Mutating an antibody Fv against a YdhG-like protein

The target was a YdhG-like domain-containing protein from Micrococcales: MTNRSAEVDAFMAALDHPRAALVQQIRLAILTAEPKVTERIKWNAPSFCRDGVDRVTFNLRPADRVHLIFHRGSTARQDPAPFHFEDSTGLLVKITEERGQVTFFDADAVRAGKASLLALVHAWIRA

The starting Fv, with heavy (H:) and light (L:) chains each numbered sequentially, was: VH: EVQLVQSGAEVKKPGESLKISCKGSGYNFIKYDIGWVRQMPGKGLEWMGMINPVISKTYYSEKFKVQVTISADKSISTAYLQWSSLKASDTAMYYCARAKKQGHSPLDYWGQGTLVTVSS VL: DIVMTQTPLSLSVTPGQPASISCRSSQSLEYDGDMHVVHWYLQKPGQSPQLLIYEDDKRASGVPDRFSGSGSGTDFTLKISRVEAEDVGVYYCMQTDDETLTFGQGTKVEIK

The predicted pose of the binder on its target:
């Protein structure tokens, strides 16, 4: 897996989070499904980048869930066209027009939602 | 009891190197990042940077990125702040403080500070 | 970097009276939509800073209930319902919304 980062591997090996195994499962699933995605540590969590911009980042602060933030990076944009994204999966809960979140509380939720999550990631990072 | 104990005060001349330390005790050191904060005489607090000591990943304020090096030795629960060539403008109080590794976390416990004086 | 602007920079309060300190960020602080990322610190004379309020409105361990925090978006407030002599010092807000942390300039609180 050529898009896997040693930095993120070391982070995951040291991670003391009740959902760490599910985070790792989702991380590896995203990397496998999206070979052009790179990864790094952002906000002390694994983050997935497309074309050098962070687009999907775990939020590890809540201990009782797997939480992902979908976003367009930290840099202010001067894009004259409004960003518009239609979620066909039903997983994305909007925070703003350019940010959303996905939550899985347990392993059953991850198993049931993983295919939809990968489809959402695929569409999101191309939008 | 959580403690961050910093190395003692330093009096240096311009151009000298310096490495100051921050030793954590009373908690699991690897569950926390260690940050460094500068306070120039009579001035406010400035965050300099932070280190995740497990993976040795550092985060620097853009202002300090080329001026200092932050490092850690997790085997002795110690973080370091280092200058290769001090300037008079480096005269300040330097604090270390910890934050939980789970991002967006405050600096919850602080060291006692290390006063660095750089004068000719 | 996110700029945190405190007002006032200095405050002289009669003992037992309330005090209020404002902090304004240069951009909205709402990364995950649920959790606030503004924290407040007190640096008493001659001491290290200490955490007072975290996540906008949660009191750190041992902090009296006369201290309260609030805010959202770009506007955040620390209130002291009744200022006591031990509350003298410099108060700082700080944000952790971004990977690069930033403090406000500080507000010096004195007893008159």

All structures and outcomes below were predicted by a model, and none was measured in the laboratory.

Trial 1. In silico, H:p.Gly103Leu + L:p.Glu55Trp lowered affinity for the target. H:Gly103 had grazed Trp43, Asn44 and Arg61 (target residues carry no prefix), and L:Glu55 had grazed Arg61. The variant could not be placed reliably, so crowding by either larger side chain was only a possible explanation.

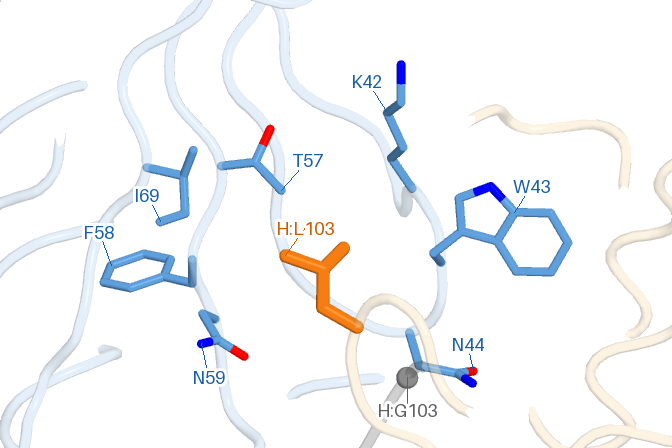
H:p.Gly103Leu is shown near Trp43, Asn44 and Asn59, with the old residue gray, the new one orange and target residues blue. Throughout, dashed lines are the polar contacts of just the one model drawn; the text counts only contacts that most of the models share.

Trial 2. For the H:p.Val54Ile + H:p.Tyr59Lys + L:p.Asp34Ser variant, binding was expected to be weaker than the starting design's. H:Val54 had rested against Ala14, H:Tyr59 had brushed Ile41 and Asn44, and L:Asp34 had lacked a stable partner. Again no dependable pose emerged to explain the loss, and the starting design remained the current lead.

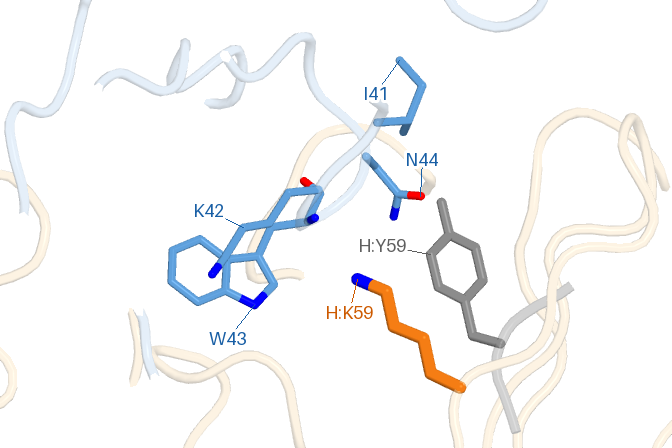
H:p.Tyr59Lys is shown with target residues Ile41 through Asn44.

Trial 3. H:p.Gln102Tyr + L:p.Val37Asp appeared to leave predicted affinity higher. H:Gln102 had packed against Leu60, whereas tyrosine also reached Leu15 and hydrogen-bonded to the Asp16 backbone. L:Val37 had only skimmed Arg61, whereas aspartate formed a salt bridge with it. An aromatic ring suits leucines and an acid suits arginine, so either mutation could have offset losses elsewhere, including the L:Glu99 salt bridge to Lys42. Both were carried forward.

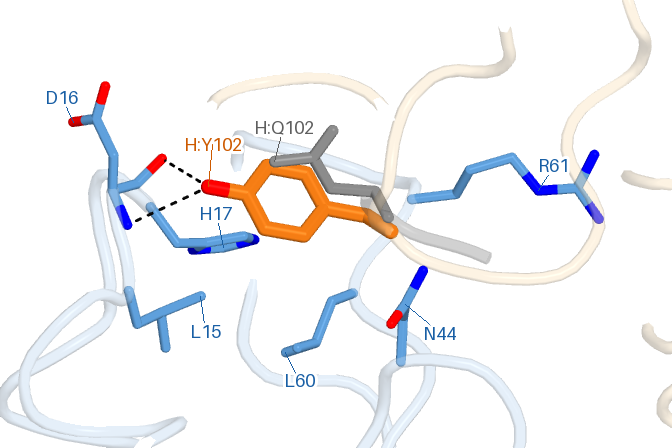
H:p.Gln102Tyr is shown among target Leu15, Asp16 and Leu60.

Trial 4. Judged against the current lead, H:p.Asp33Asn + H:p.Tyr102Gln conferred diminished binding in the model. H:Asn33 preserved the aspartate's hydrogen bond to Asn44. H:Gln102, however, gave up the tyrosine's contacts with Leu15, Asp16 and Leu60 and leaned on Arg61 instead. That looked the likelier cause, although the pairing left it unproven, and neither mutation was kept.

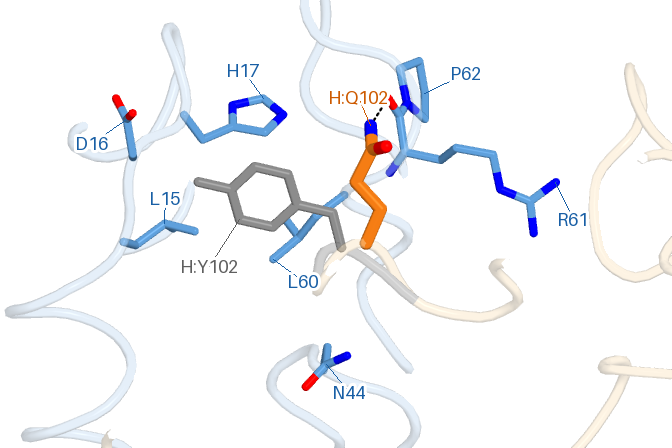
H:p.Tyr102Gln is shown with target Leu15, Asp16, Leu60 and Arg61.

Trial 5. In a word, the prediction for H:p.Tyr102His + H:p.Ser105Gly was worse. Histidine still met Leu60 but lost Leu15 and the Asp16 backbone, while glycine gave up the serine's faint contact with Arg61. A smaller ring, a more flexible CDR-H3 loop or both may have been responsible, and the current lead stood.

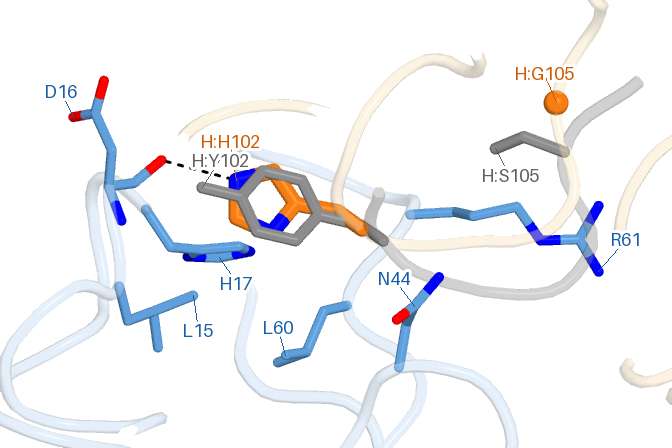
H:p.Tyr102His + H:p.Ser105Gly is shown near target Leu15, Leu60 and Arg61.

Trial 6. In silico, H:p.Tyr32Arg + H:p.Lys101Gln + L:p.Asp98Glu raised affinity. H:Lys101 had hydrogen-bonded to Asn44 through its own backbone, whereas glutamine packed against Arg61 and bonded to that residue's backbone. Position H:32 made no lasting contact before or after, and L:98 stayed at the fringe of Trp43. Arg61 also changed partners, gaining L:His36 and losing H:His104, L:Met35 and L:Asp37. Removing a positive charge near this arginine may have helped, but no mutation was tested alone. All three entered the current lead.

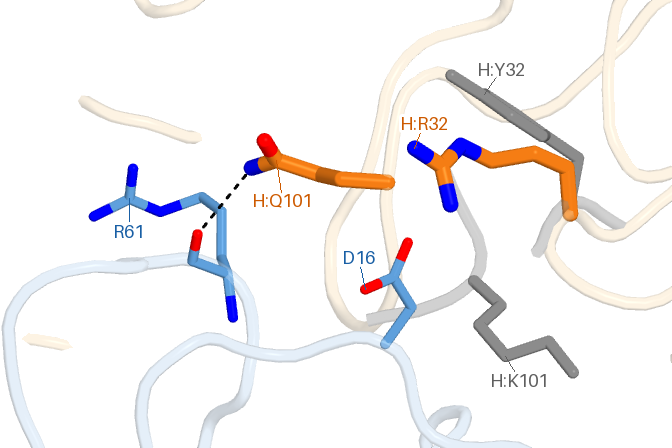
H:p.Lys101Gln + H:p.Tyr32Arg is shown with target Asp16 and Arg61, the old binder overlaid on the new pose.

Trial 7. For the H:p.Tyr102Gln + H:p.His104Trp variant, expected binding was weaker than the current lead's. H:Tyr102 by now lay against Phe11, Leu15 and Leu60, and glutamine let go of Leu60. H:His104 had packed against Trp43, but tryptophan met Arg61 instead. The whole pose shifted and salt bridges were exchanged, which obscured the cause. The pair was dropped.

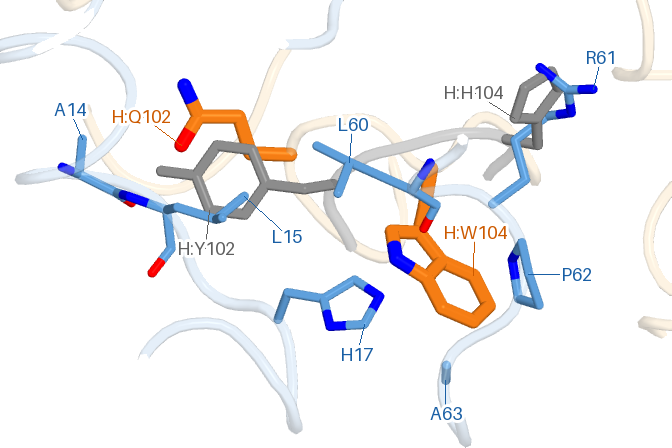
H:p.Tyr102Gln + H:p.His104Trp is shown with target Leu15, Leu60 and Arg61, the old binder overlaid on the new pose.

Trial 8. H:p.Tyr102Gln + L:p.His36Tyr seemed to leave computed affinity far lower. Glutamine traded the tyrosine's hydrophobic packing for a hydrogen bond to the Asp16 backbone. In CDR-L1, L:His36 had packed against and hydrogen-bonded to Arg61, while its replacement found no stable partner. Weakening two parts of the interface at once might account for the size of the drop, and both mutations were discarded.

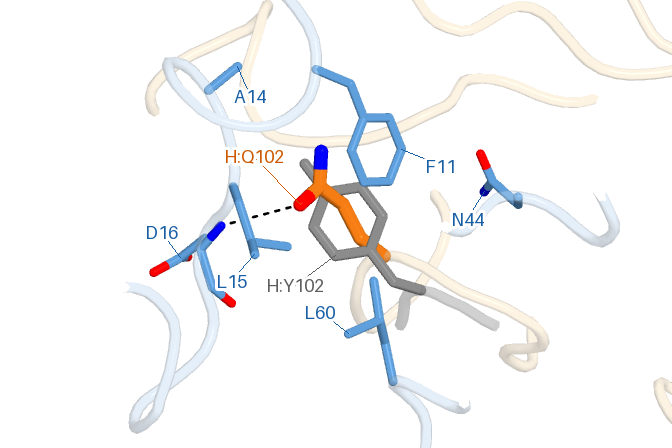
H:p.Tyr102Gln is shown beside target Phe11, Leu15, Asp16 and Leu60.

Trial 9. Judged against the current lead, H:p.Tyr102His alone conferred diminished predicted binding. Histidine retained Leu15 and Leu60 and bonded to the Asp16 backbone, but no longer reached Phe11. Elsewhere, H:Lys57 lost its salt bridge to Glu7 and L:His36 released Arg61, though new salt bridges formed to Asp16 and Arg61. The smaller, more polar ring probably covered this hydrophobic patch less well, and tyrosine stayed.

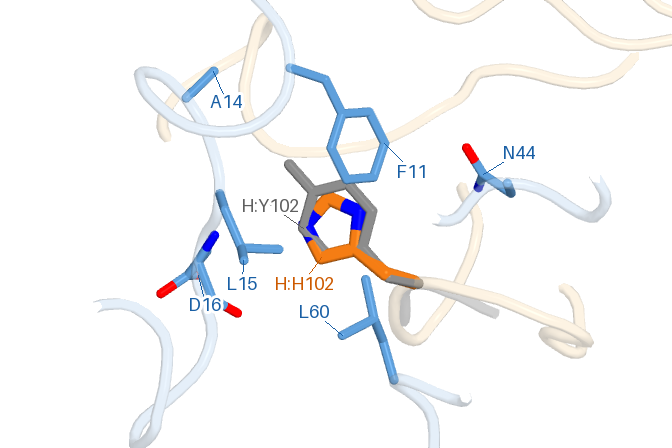
H:p.Tyr102His is shown among target Phe11, Leu15, Asp16 and Leu60.

Trial 10. Summed up in a word, H:p.Tyr102Gln alone was predicted to be worse. Of the tyrosine's partners Phe11, Leu15 and Leu60, glutamine kept only Leu15, and the surrounding contacts rearranged much as in trial 9. Tyrosine was again retained. The loss was smaller than in trial 8, suggesting that L:p.His36Tyr had carried an additional cost there.

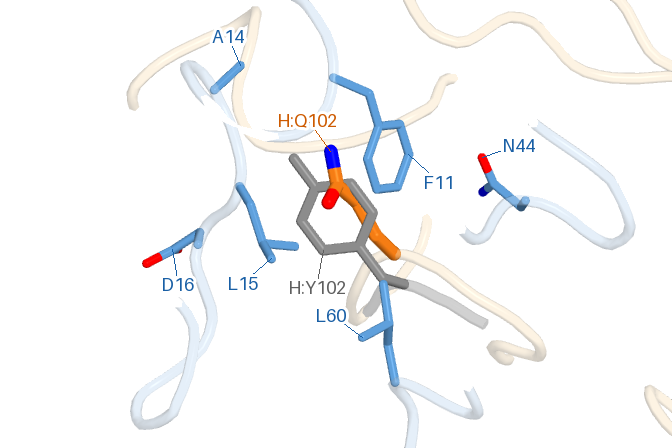
H:p.Tyr102Gln is shown near target Phe11, Leu15 and Leu60.

Trial 11. In silico, H:p.Ile55Val + L:p.Glu30His lowered affinity sharply. H:Ile55, in CDR-H2, had nestled among Glu7, Ala10 and Phe11 of a helix and Ile41 of a strand, whereas the shorter valine reached only Glu7. L:His30 settled against Ile95 and Thr96, which glutamate had merely brushed. The H:Lys57 salt bridge to Glu7 and the L:His36 contacts with Arg61 also disappeared. Lost hydrophobic packing was a plausible cause, but the mutations were never separated, and neither was kept.

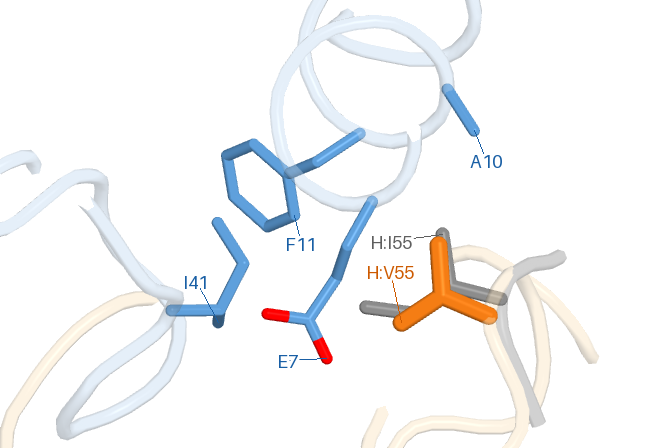
H:p.Ile55Val is shown with target Glu7, Ala10, Phe11 and Ile41.

Trial 12. For the H:p.Lys31Arg variant, binding was expected to be about on par with the current lead's. Like lysine, arginine hydrogen-bonded to the Ala14 backbone and lay against Asp16. It added a salt bridge to Asp16 without evident benefit, suggesting that either long, basic side chain served. Lysine remained.

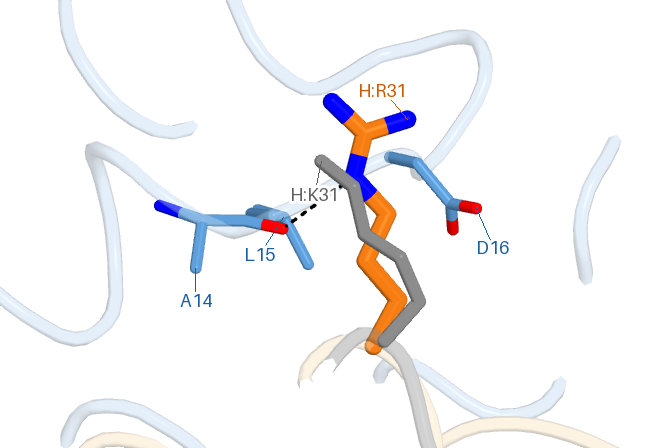
H:p.Lys31Arg is shown beside target Ala14, Leu15 and Asp16.

Trial 13. L:p.Glu55Tyr appeared to leave modelled affinity higher. This CDR-L2 glutamate had packed against Arg61 and formed a salt bridge with it, and tyrosine kept only the packing. Arg61 regained its salt bridge to L:Asp37 and its contact with L:Met35, while losing packing with H:Gln101 and its ties to L:His36. The L:Tyr31 backbone also gained a hydrogen bond to Arg99. Arg61 may have been better accommodated with an aromatic neighbor here and its countercharge at L:37. The mutation was carried forward.

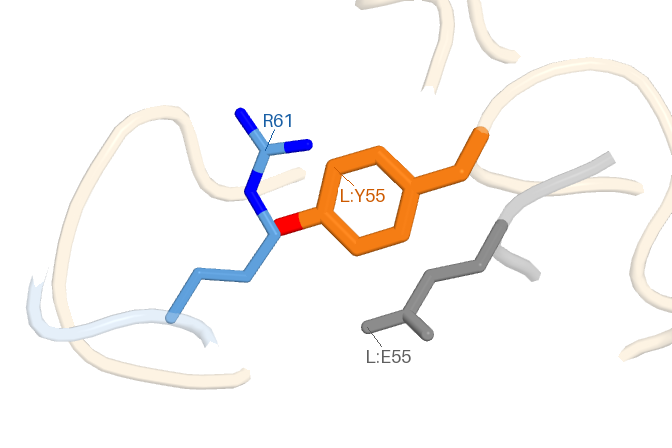
L:p.Glu55Tyr is shown with target Arg61.

Trial 14. Judged against the current lead, H:p.His104Phe conferred greatly diminished binding in the prediction. Both rings packed against Trp43, and the only contact lost was between L:Met35 and Arg61, which hardly explained so large a drop. Histidine's smaller size or polarity may have mattered, and it was retained.

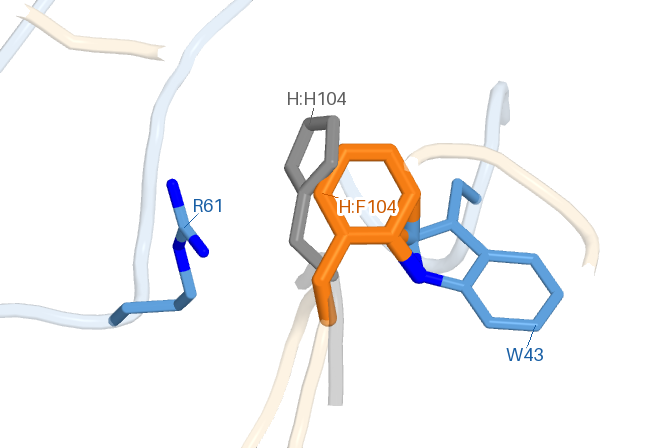
H:p.His104Phe is shown with target Trp43 and Arg61.

The best design overall came from trial 13 and carried H:p.Tyr32Arg + H:p.Lys101Gln + H:p.Gln102Tyr + L:p.Val37Asp + L:p.Glu55Tyr + L:p.Asp98Glu. It was predicted to bind far better than the starting Fv, with moderate confidence in its interface. Its sequence was: VH: EVQLVQSGAEVKKPGESLKISCKGSGYNFIKRDIGWVRQMPGKGLEWMGMINPVISKTYYSEKFKVQVTISADKSISTAYLQWSSLKASDTAMYYCARAKQYGHSPLDYWGQGTLVTVSS VL: DIVMTQTPLSLSVTPGQPASISCRSSQSLEYDGDMHDVHWYLQKPGQSPQLLIYYDDKRASGVPDRFSGSGSGTDFTLKISRVEAEDVGVYYCMQTDEETLTFGQGTKVEIK

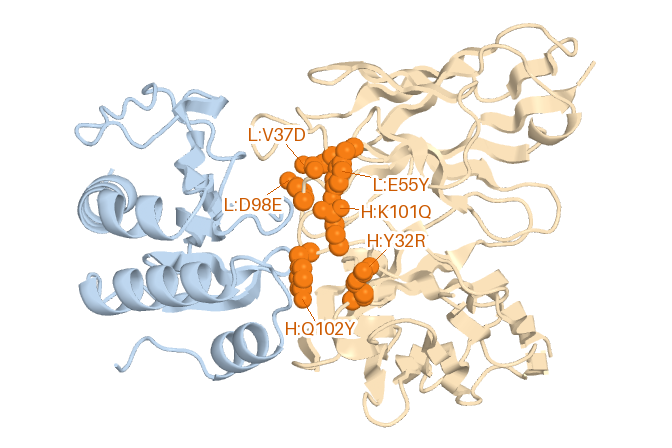
The final complex is shown with the target pale blue, the binder pale orange and side chains differing from the start as orange spheres.

The predictions favored ample hydrophobic coverage around the target's Phe11: tyrosine at H:102, which also spanned Leu15 and Leu60, and isoleucine at H:55, which reached Ala10 and Ile41. Around Arg61 they favored a mixture of packing, from L:Tyr55 and L:Met35, and negative charge, from L:Asp32 and L:Asp37. Trp43 was held by H:His104 and the backbone of H:Gly103. Complementary charges completed the site, pairing H:Lys31 with Asp16, H:Lys57 with Glu7 and L:Glu99 with Lys42, and arginine served about equally at H:31.

The predictions most clearly disfavored glutamine or histidine at H:102 and phenylalanine at H:104. They also cautioned against shortening H:Ile55 or enlarging H:Gly103 or L:His36, although those changes were seen only alongside other mutations.